A nanobody against NosL

A cysteine, followed by a glycine and a methionine in a surface loop, marked the site studied here on NosL, a nitrous oxide reductase accessory protein from Campylobacterota. All structures were modelled, so every effect on binding is a prediction, not a measurement.

Target sequence: MQKKLLISLTLASIMLIGCANNDTKPTTKKFERFQTVAIEKTTMLQSGKDKYSCPECGMKLPMFYKTNHSATSNGKVKQYCSIHCLVEDKSIKKSNIKDMKVVAIDSLKFISVKDAIYVVGSEKKGTMSGLSKYAFEGRMSARRFVKEHQGRVMSFDEAYEYALKDFAH

Starting nanobody: QVQLVESGGGLVQPGGSLRLSCAASGSIDSVDLMGWYRQAPGEQRESVASMTDGGSTIYADSVKGRFTISRDNAKNTVALQMNSLKPEDTAVYYCHAAVETSRFYGGYWGQGTQVTVSS

Co-folded model of the target and the binder:
């Protein structure tokens, strides 16, 4: 008997118990933060005392994991809460940036920004910017996200140009 | 838009106590995380303590047992009780908040308050 069958039977039993004629769920439901990922499902690339914090804005990286970016900045690996803080380090502080990566929200893996499909301007709130930017590894996942949450598909270079506007006066 | 104002820094002898306070104001739907960072001259800014809106805390190892973070969610304030202060605690202390606005999640810093521990 496959382990998947046992898991399915367990889930069905739980659902049957939870659904058995008495729905005690409240009429209002707290919304979970879309961007948060449990620590054990995240990849932390920084080391030392502040491995969990965006070096630019101090935001906790697991709480905003679905917008995380990384790069080698002046020879040191940094992990940013969002493209906004990567843009700050690269274009405002003028750091030497190499090996830019982004969390693809369909796989939760870091991928090269060159391979990422960005959805910009969805109704899912962004990190550090009023114009949201979420990255995907798969085109079908990005198209499904656009259907559900609006936005437009863009490359990293296009998303970067929009993020630069966060710093304009 | 969003401002954080710290208070409570100062000069204290080793073994003394200080209480830092910070209030967040502006266009805020909720404050997801509040906390304290510090920066000594020539050092990188480091996390000291943080607390979620649900009350979960994280402390730096160097301050555990000596510092206590607390929040008043109704007033969007956070405090840091610092006991048994050591010269190595000397730094500028910054309030930090991760907030949700109607449009996005943002991180904000206070201006900083100096804490000096010296005889």

Numbering ran sequentially along each chain, without an antibody scheme. Replacements were all in the nanobody, and the residues they contacted belong to the target. Initially, the nanobody's Y37, H96 and W109 met the target loop around C57 and G58, while CDR3 ran along target residues K125 to G130. The starting design served as the first lead.

The first step was R103G, at a CDR3 arginine that only grazed K125, G126 and G130. Predicted affinity held steady. The pose shifted and glycine skimmed the same loop, suggesting that the long side chain had contributed little.

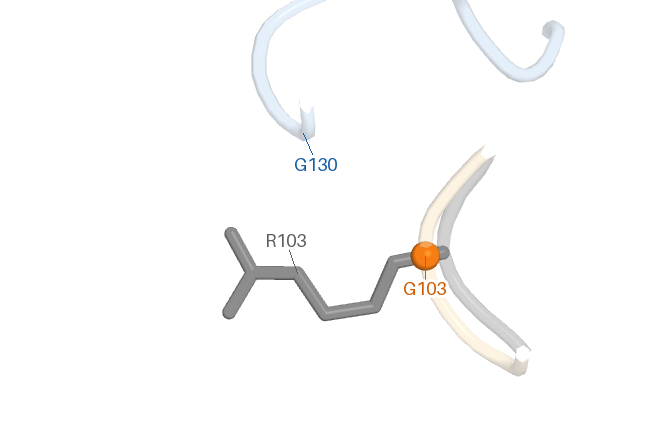
R103G near target G130, with the old side chain gray, the new one orange and the target blue. Throughout, dashed lines are the polar contacts of just the one model drawn; a bond that most other predictions lack is treated as absent in the text.

Next came D32Q, S50E, E100Q and G106E. D32 and E100 had formed salt bridges with R33 and K125, respectively; S50 had brushed K60, and G106 had brushed M59 and M128. Predicted affinity decreased sharply, and the variant could not be placed reliably. Losing two salt bridges while adding acids in possibly tight spaces may explain this.

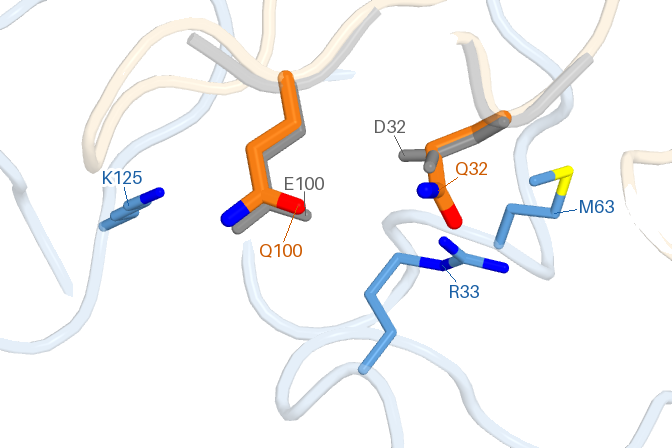
D32Q and E100Q laid onto the earlier pose, with target R33, M63 and K125.

S50D was then paired with H96D, replacing a histidine that hydrogen-bonded to the C57 backbone and lay against G58. The modelled interaction became much weaker, again without a dependable pose. Aspartate normally cannot donate a hydrogen bond and is costly to bury, although S50D may share responsibility.

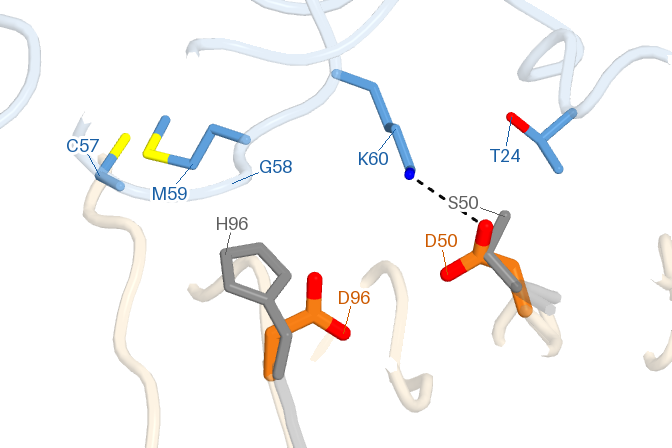
H96D and S50D with target C57, G58, M59 and K60.

Y105T and G107S followed. The tyrosine had rested on R33, Q35, F64 and K125, with backbone hydrogen bonds to G126 and M128; the glycine had grazed C57, M59 and M128. Predicted affinity was essentially unchanged, so the starting design remained the current lead. In a shifted pose, T105 kept F64 and both backbone bonds, while S107 packed more closely and bonded to the C57 backbone, perhaps compensating for the missing ring.

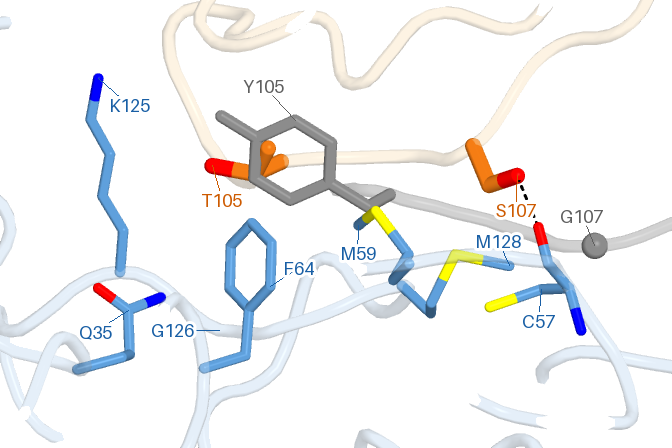
Y105T and G107S with target C57, M59, F64, G126 and M128.

The next step combined D32L, which removed the salt bridge to R33, with T101L, at a residue whose backbone bonded to K125. Predicted affinity increased, and this became the current lead. L32 nestled against R33, M63 and F64, L101 kept the backbone bond, and the nanobody's D53 took over the salt bridge. Covering a hydrophobic patch while keeping the arginine paired was plausibly favorable, though neither replacement was tested alone.

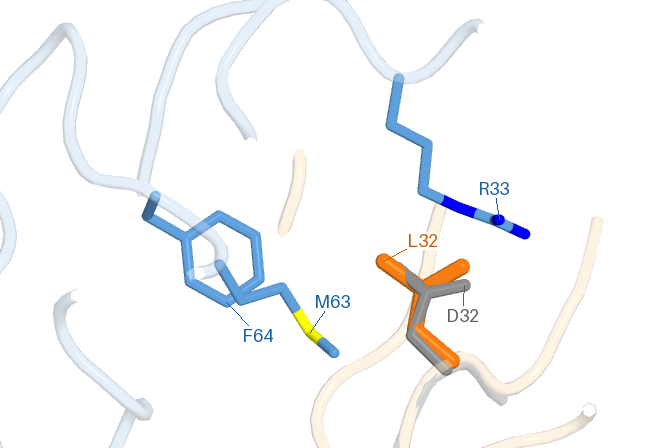
D32L with target R33, M63 and F64.

L32P then exchanged that leucine, with its three packing partners, for proline. The modelled interaction grew stronger, and proline was carried forward. It touched R33 and M63 but not F64, while the nanobody's Y105 regained contact with R33 and its F104 met G126. A compact, rigid residue may have let the neighboring loops settle better.

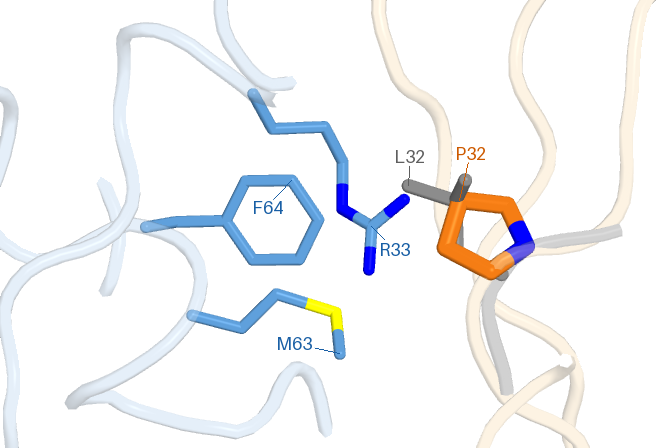
L32P with target R33, M63 and F64.

F104R replaced a ring lying over G126, M128, S129 and G130. There was no appreciable change in predicted affinity, and the current lead stayed. Arginine retained all but the G126 contact, so its long stem could apparently substitute for an aromatic face.

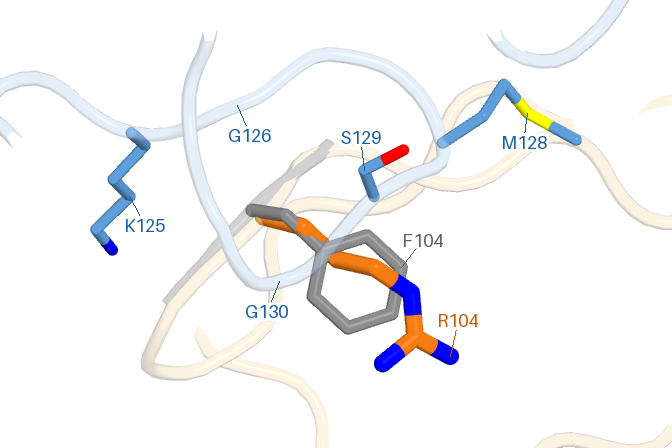
F104R along target G126, M128, S129 and G130.

L33F and G107M altered a leucine packed against K60 and M63 and a glycine lightly touching M59 and M128. Predicted affinity decreased. F33 kept the same partners and M107 pressed against C57, G58, M59 and M128, but the pose moved and the nanobody's Y37 lost its hydrogen bonds to S53 and G58. The added bulk probably displaced this framework contact.

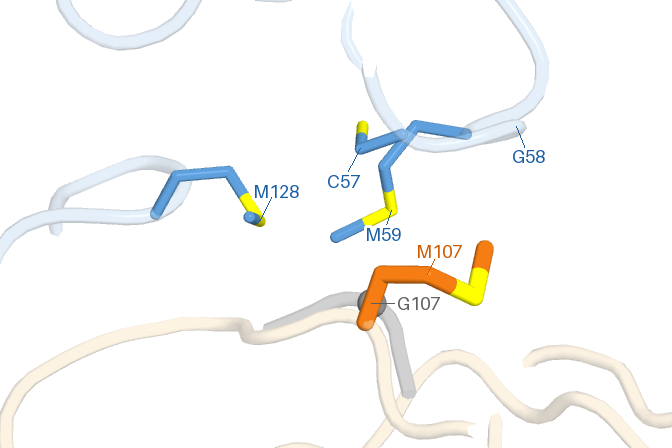
G107M with target C57, G58, M59 and M128.

S30R changed a CDR1 serine with no consistent partner. The modelled interaction stayed about as strong. The arginine only skimmed the target's R33, a like charge that probably offered it little.

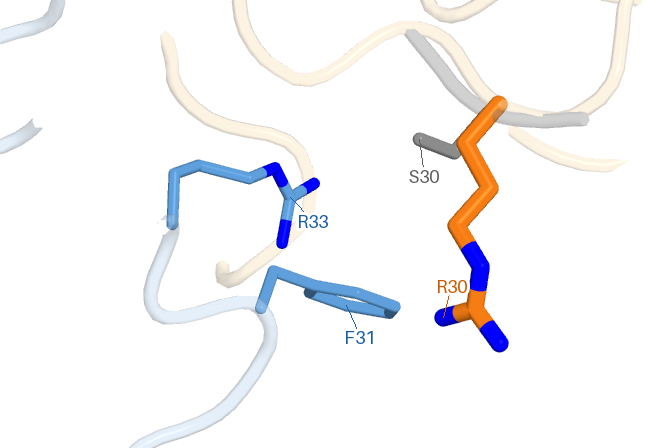
S30R near target F31 and R33.

With G106A, a methyl group was added where glycine had brushed M59 and M128. Predicted affinity scarcely moved, and the replacement was not kept. Alanine made the same faint contacts, suggesting room for a methyl but little reward.

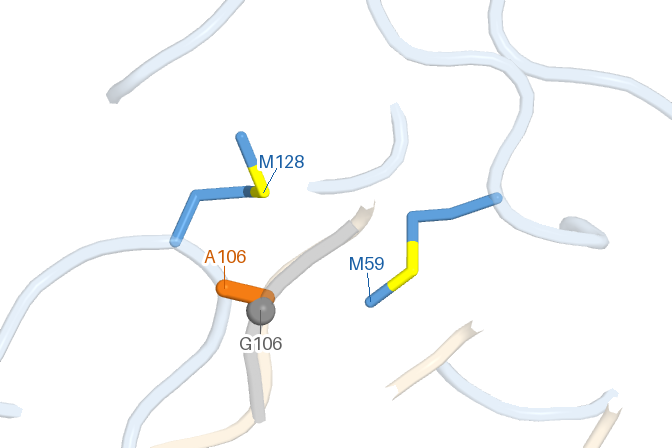
G106A beside target M59 and M128.

P32A, L33D, S56L and A98S came together. P32 had contacted R33 and M63, L33 had contacted K60 and M63, A98 had sat against M59 and F64, and S56 had lacked a steady partner. Predicted affinity remained level. The small A32 and S98 preserved their contacts, L56 grazed F31, and D33 formed a salt bridge with K60 while still touching M63. That charge pair may have offset lost hydrophobic surface.

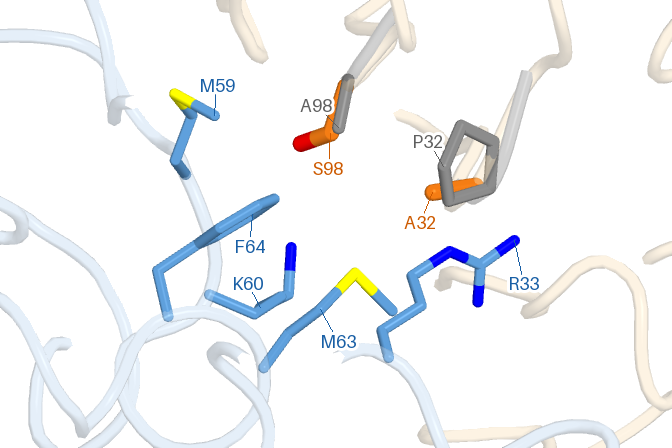
A98S and P32A with target R33, M59, M63 and F64.

S102A removed a hydroxyl from a residue at the fringe of K125. The modelled interaction was no stronger or weaker. Alanine remained just as peripheral, so the hydroxyl seemed dispensable.

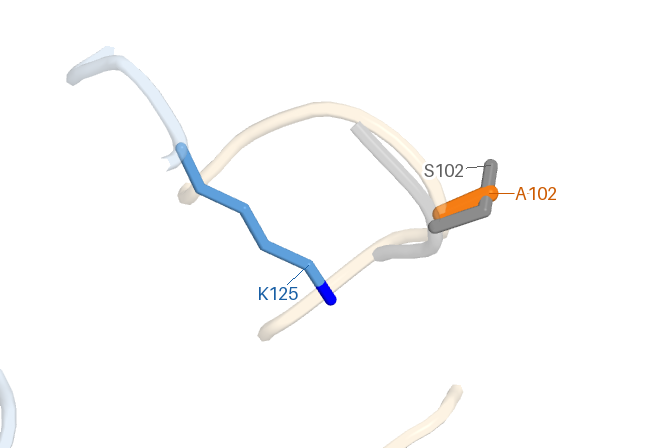
S102A near target K125.

Another step joined D29F, S50N, L101E and F104L. D29 had formed a salt bridge with K125 and L101 a backbone bond to it; S50 had grazed K60, and F104 had covered G126 and M128 to G130. Predicted affinity decreased steeply. The nanobody adopted a different pose, with F29 and E101 lacking steady partners, N50 skimming E56 and C57, and L104 against K125. Disturbing several contacts around that lysine may have unseated the binder.

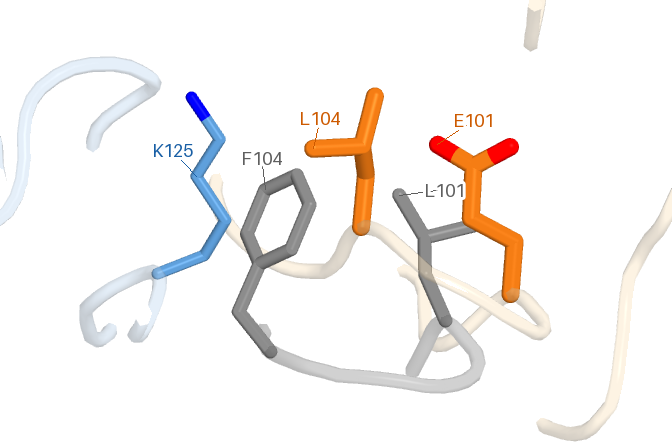
F104L and L101E near target K125, with the old binder laid onto the new pose.

L33Y and Y105Q replaced the leucine on K60 and M63 and the tyrosine on R33, Q35, F64 and K125. The modelled interaction got far weaker. Y33 added packing on M59 and F64 and backbone-directed hydrogen bonding at G58 and K60, while Q105 kept its backbone bonds but lost R33 and Q35. Since T105 had been tolerated alongside S107, crowding at nanobody position 33 was a reasonable suspect, though the lost ring may also have mattered.

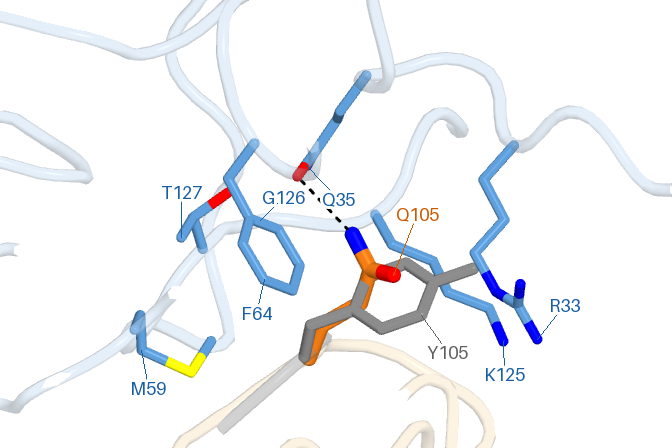
Y105Q with target R33, Q35, F64, K125 and G126.

I58E, R103N, F104R and G106A were then applied together. I58 had made no steady contact, F104 had lain on the M128 loop, R103 had brushed that loop, and G106 had brushed M59 and M128. Predicted affinity increased, making this the current lead. R104 now hydrogen-bonded to the M128 backbone, E58 found no partner, and N103 and A106 touched only lightly. F104R and G106A had each been neutral alone, so the gain may have depended on the combination or on the other two replacements; the contacts did not settle this.

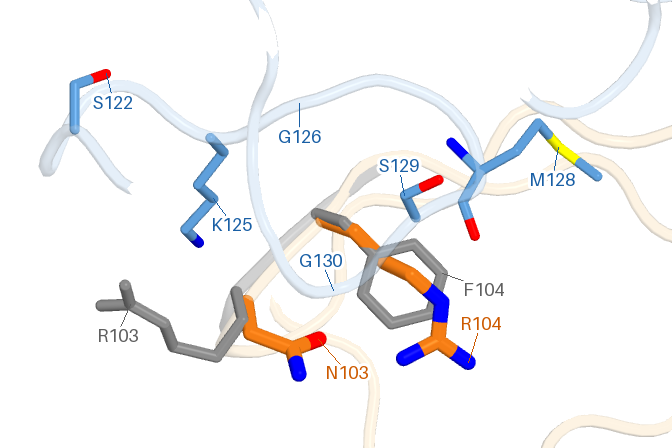
F104R and R103N along target K125, G126, M128, S129 and G130.

A98M and A106G changed the alanine packed on M59 and F64 and the one grazing M59 and M128. A large decrease in predicted affinity followed. M98 also reached M63, but the nanobody's L33 lost that contact and its Y37 lost the G58 backbone bond. Glycine had served at position 106 before, which pointed to methionine overfilling the space.

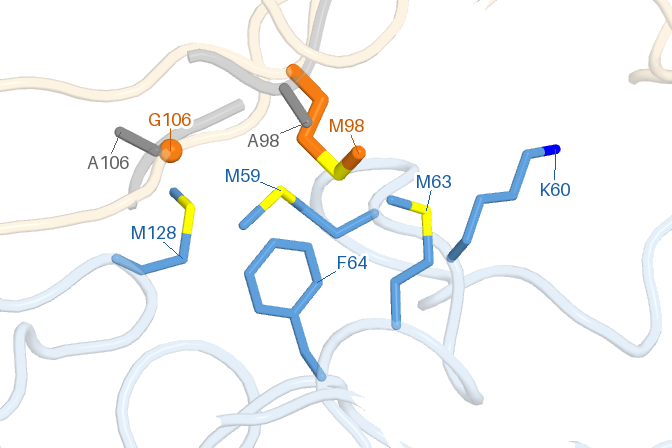
A98M and A106G with target M59, M63, F64 and M128.

The best design overall carried D32P, I58E, T101L, R103N, F104R and G106A. Its predicted affinity was far above that of the start, and its interface was modelled with confidence.

Final nanobody: QVQLVESGGGLVQPGGSLRLSCAASGSIDSVPLMGWYRQAPGEQRESVASMTDGGSTEYADSVKGRFTISRDNAKNTVALQMNSLKPEDTAVYYCHAAVELSNRYAGYWGQGTQVTVSS

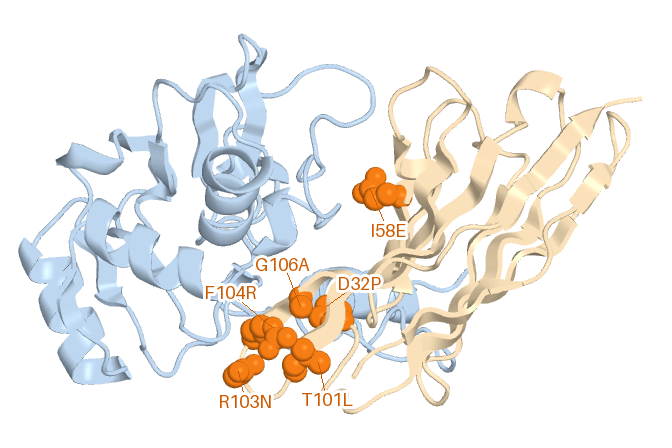
The final complex, with the target pale blue, the nanobody pale orange and the changed side chains as orange spheres.

The predictions favored a binder that held the target's C57 and G58 backbone through hydrogen-bonding side chains at Y37, H96 and W109, and followed its K125 to G130 loop with backbone bonds from positions 101 and 105. Acidic D29 and E100 paired with the target's K125, and D53 with its R33. Nanobody position 32 suited a compact nonpolar residue, position 98 a small one, and position 104 arginine or phenylalanine. Tyrosine at 105 packed broadly, although its backbone bonds were the more constant feature, and positions 102 and 103 tolerated change. The choices to avoid, all inferred from combined replacements, were bulky side chains at 33, 98 and 107, acids at 50 and 96, and removal of the acids facing the target's K125.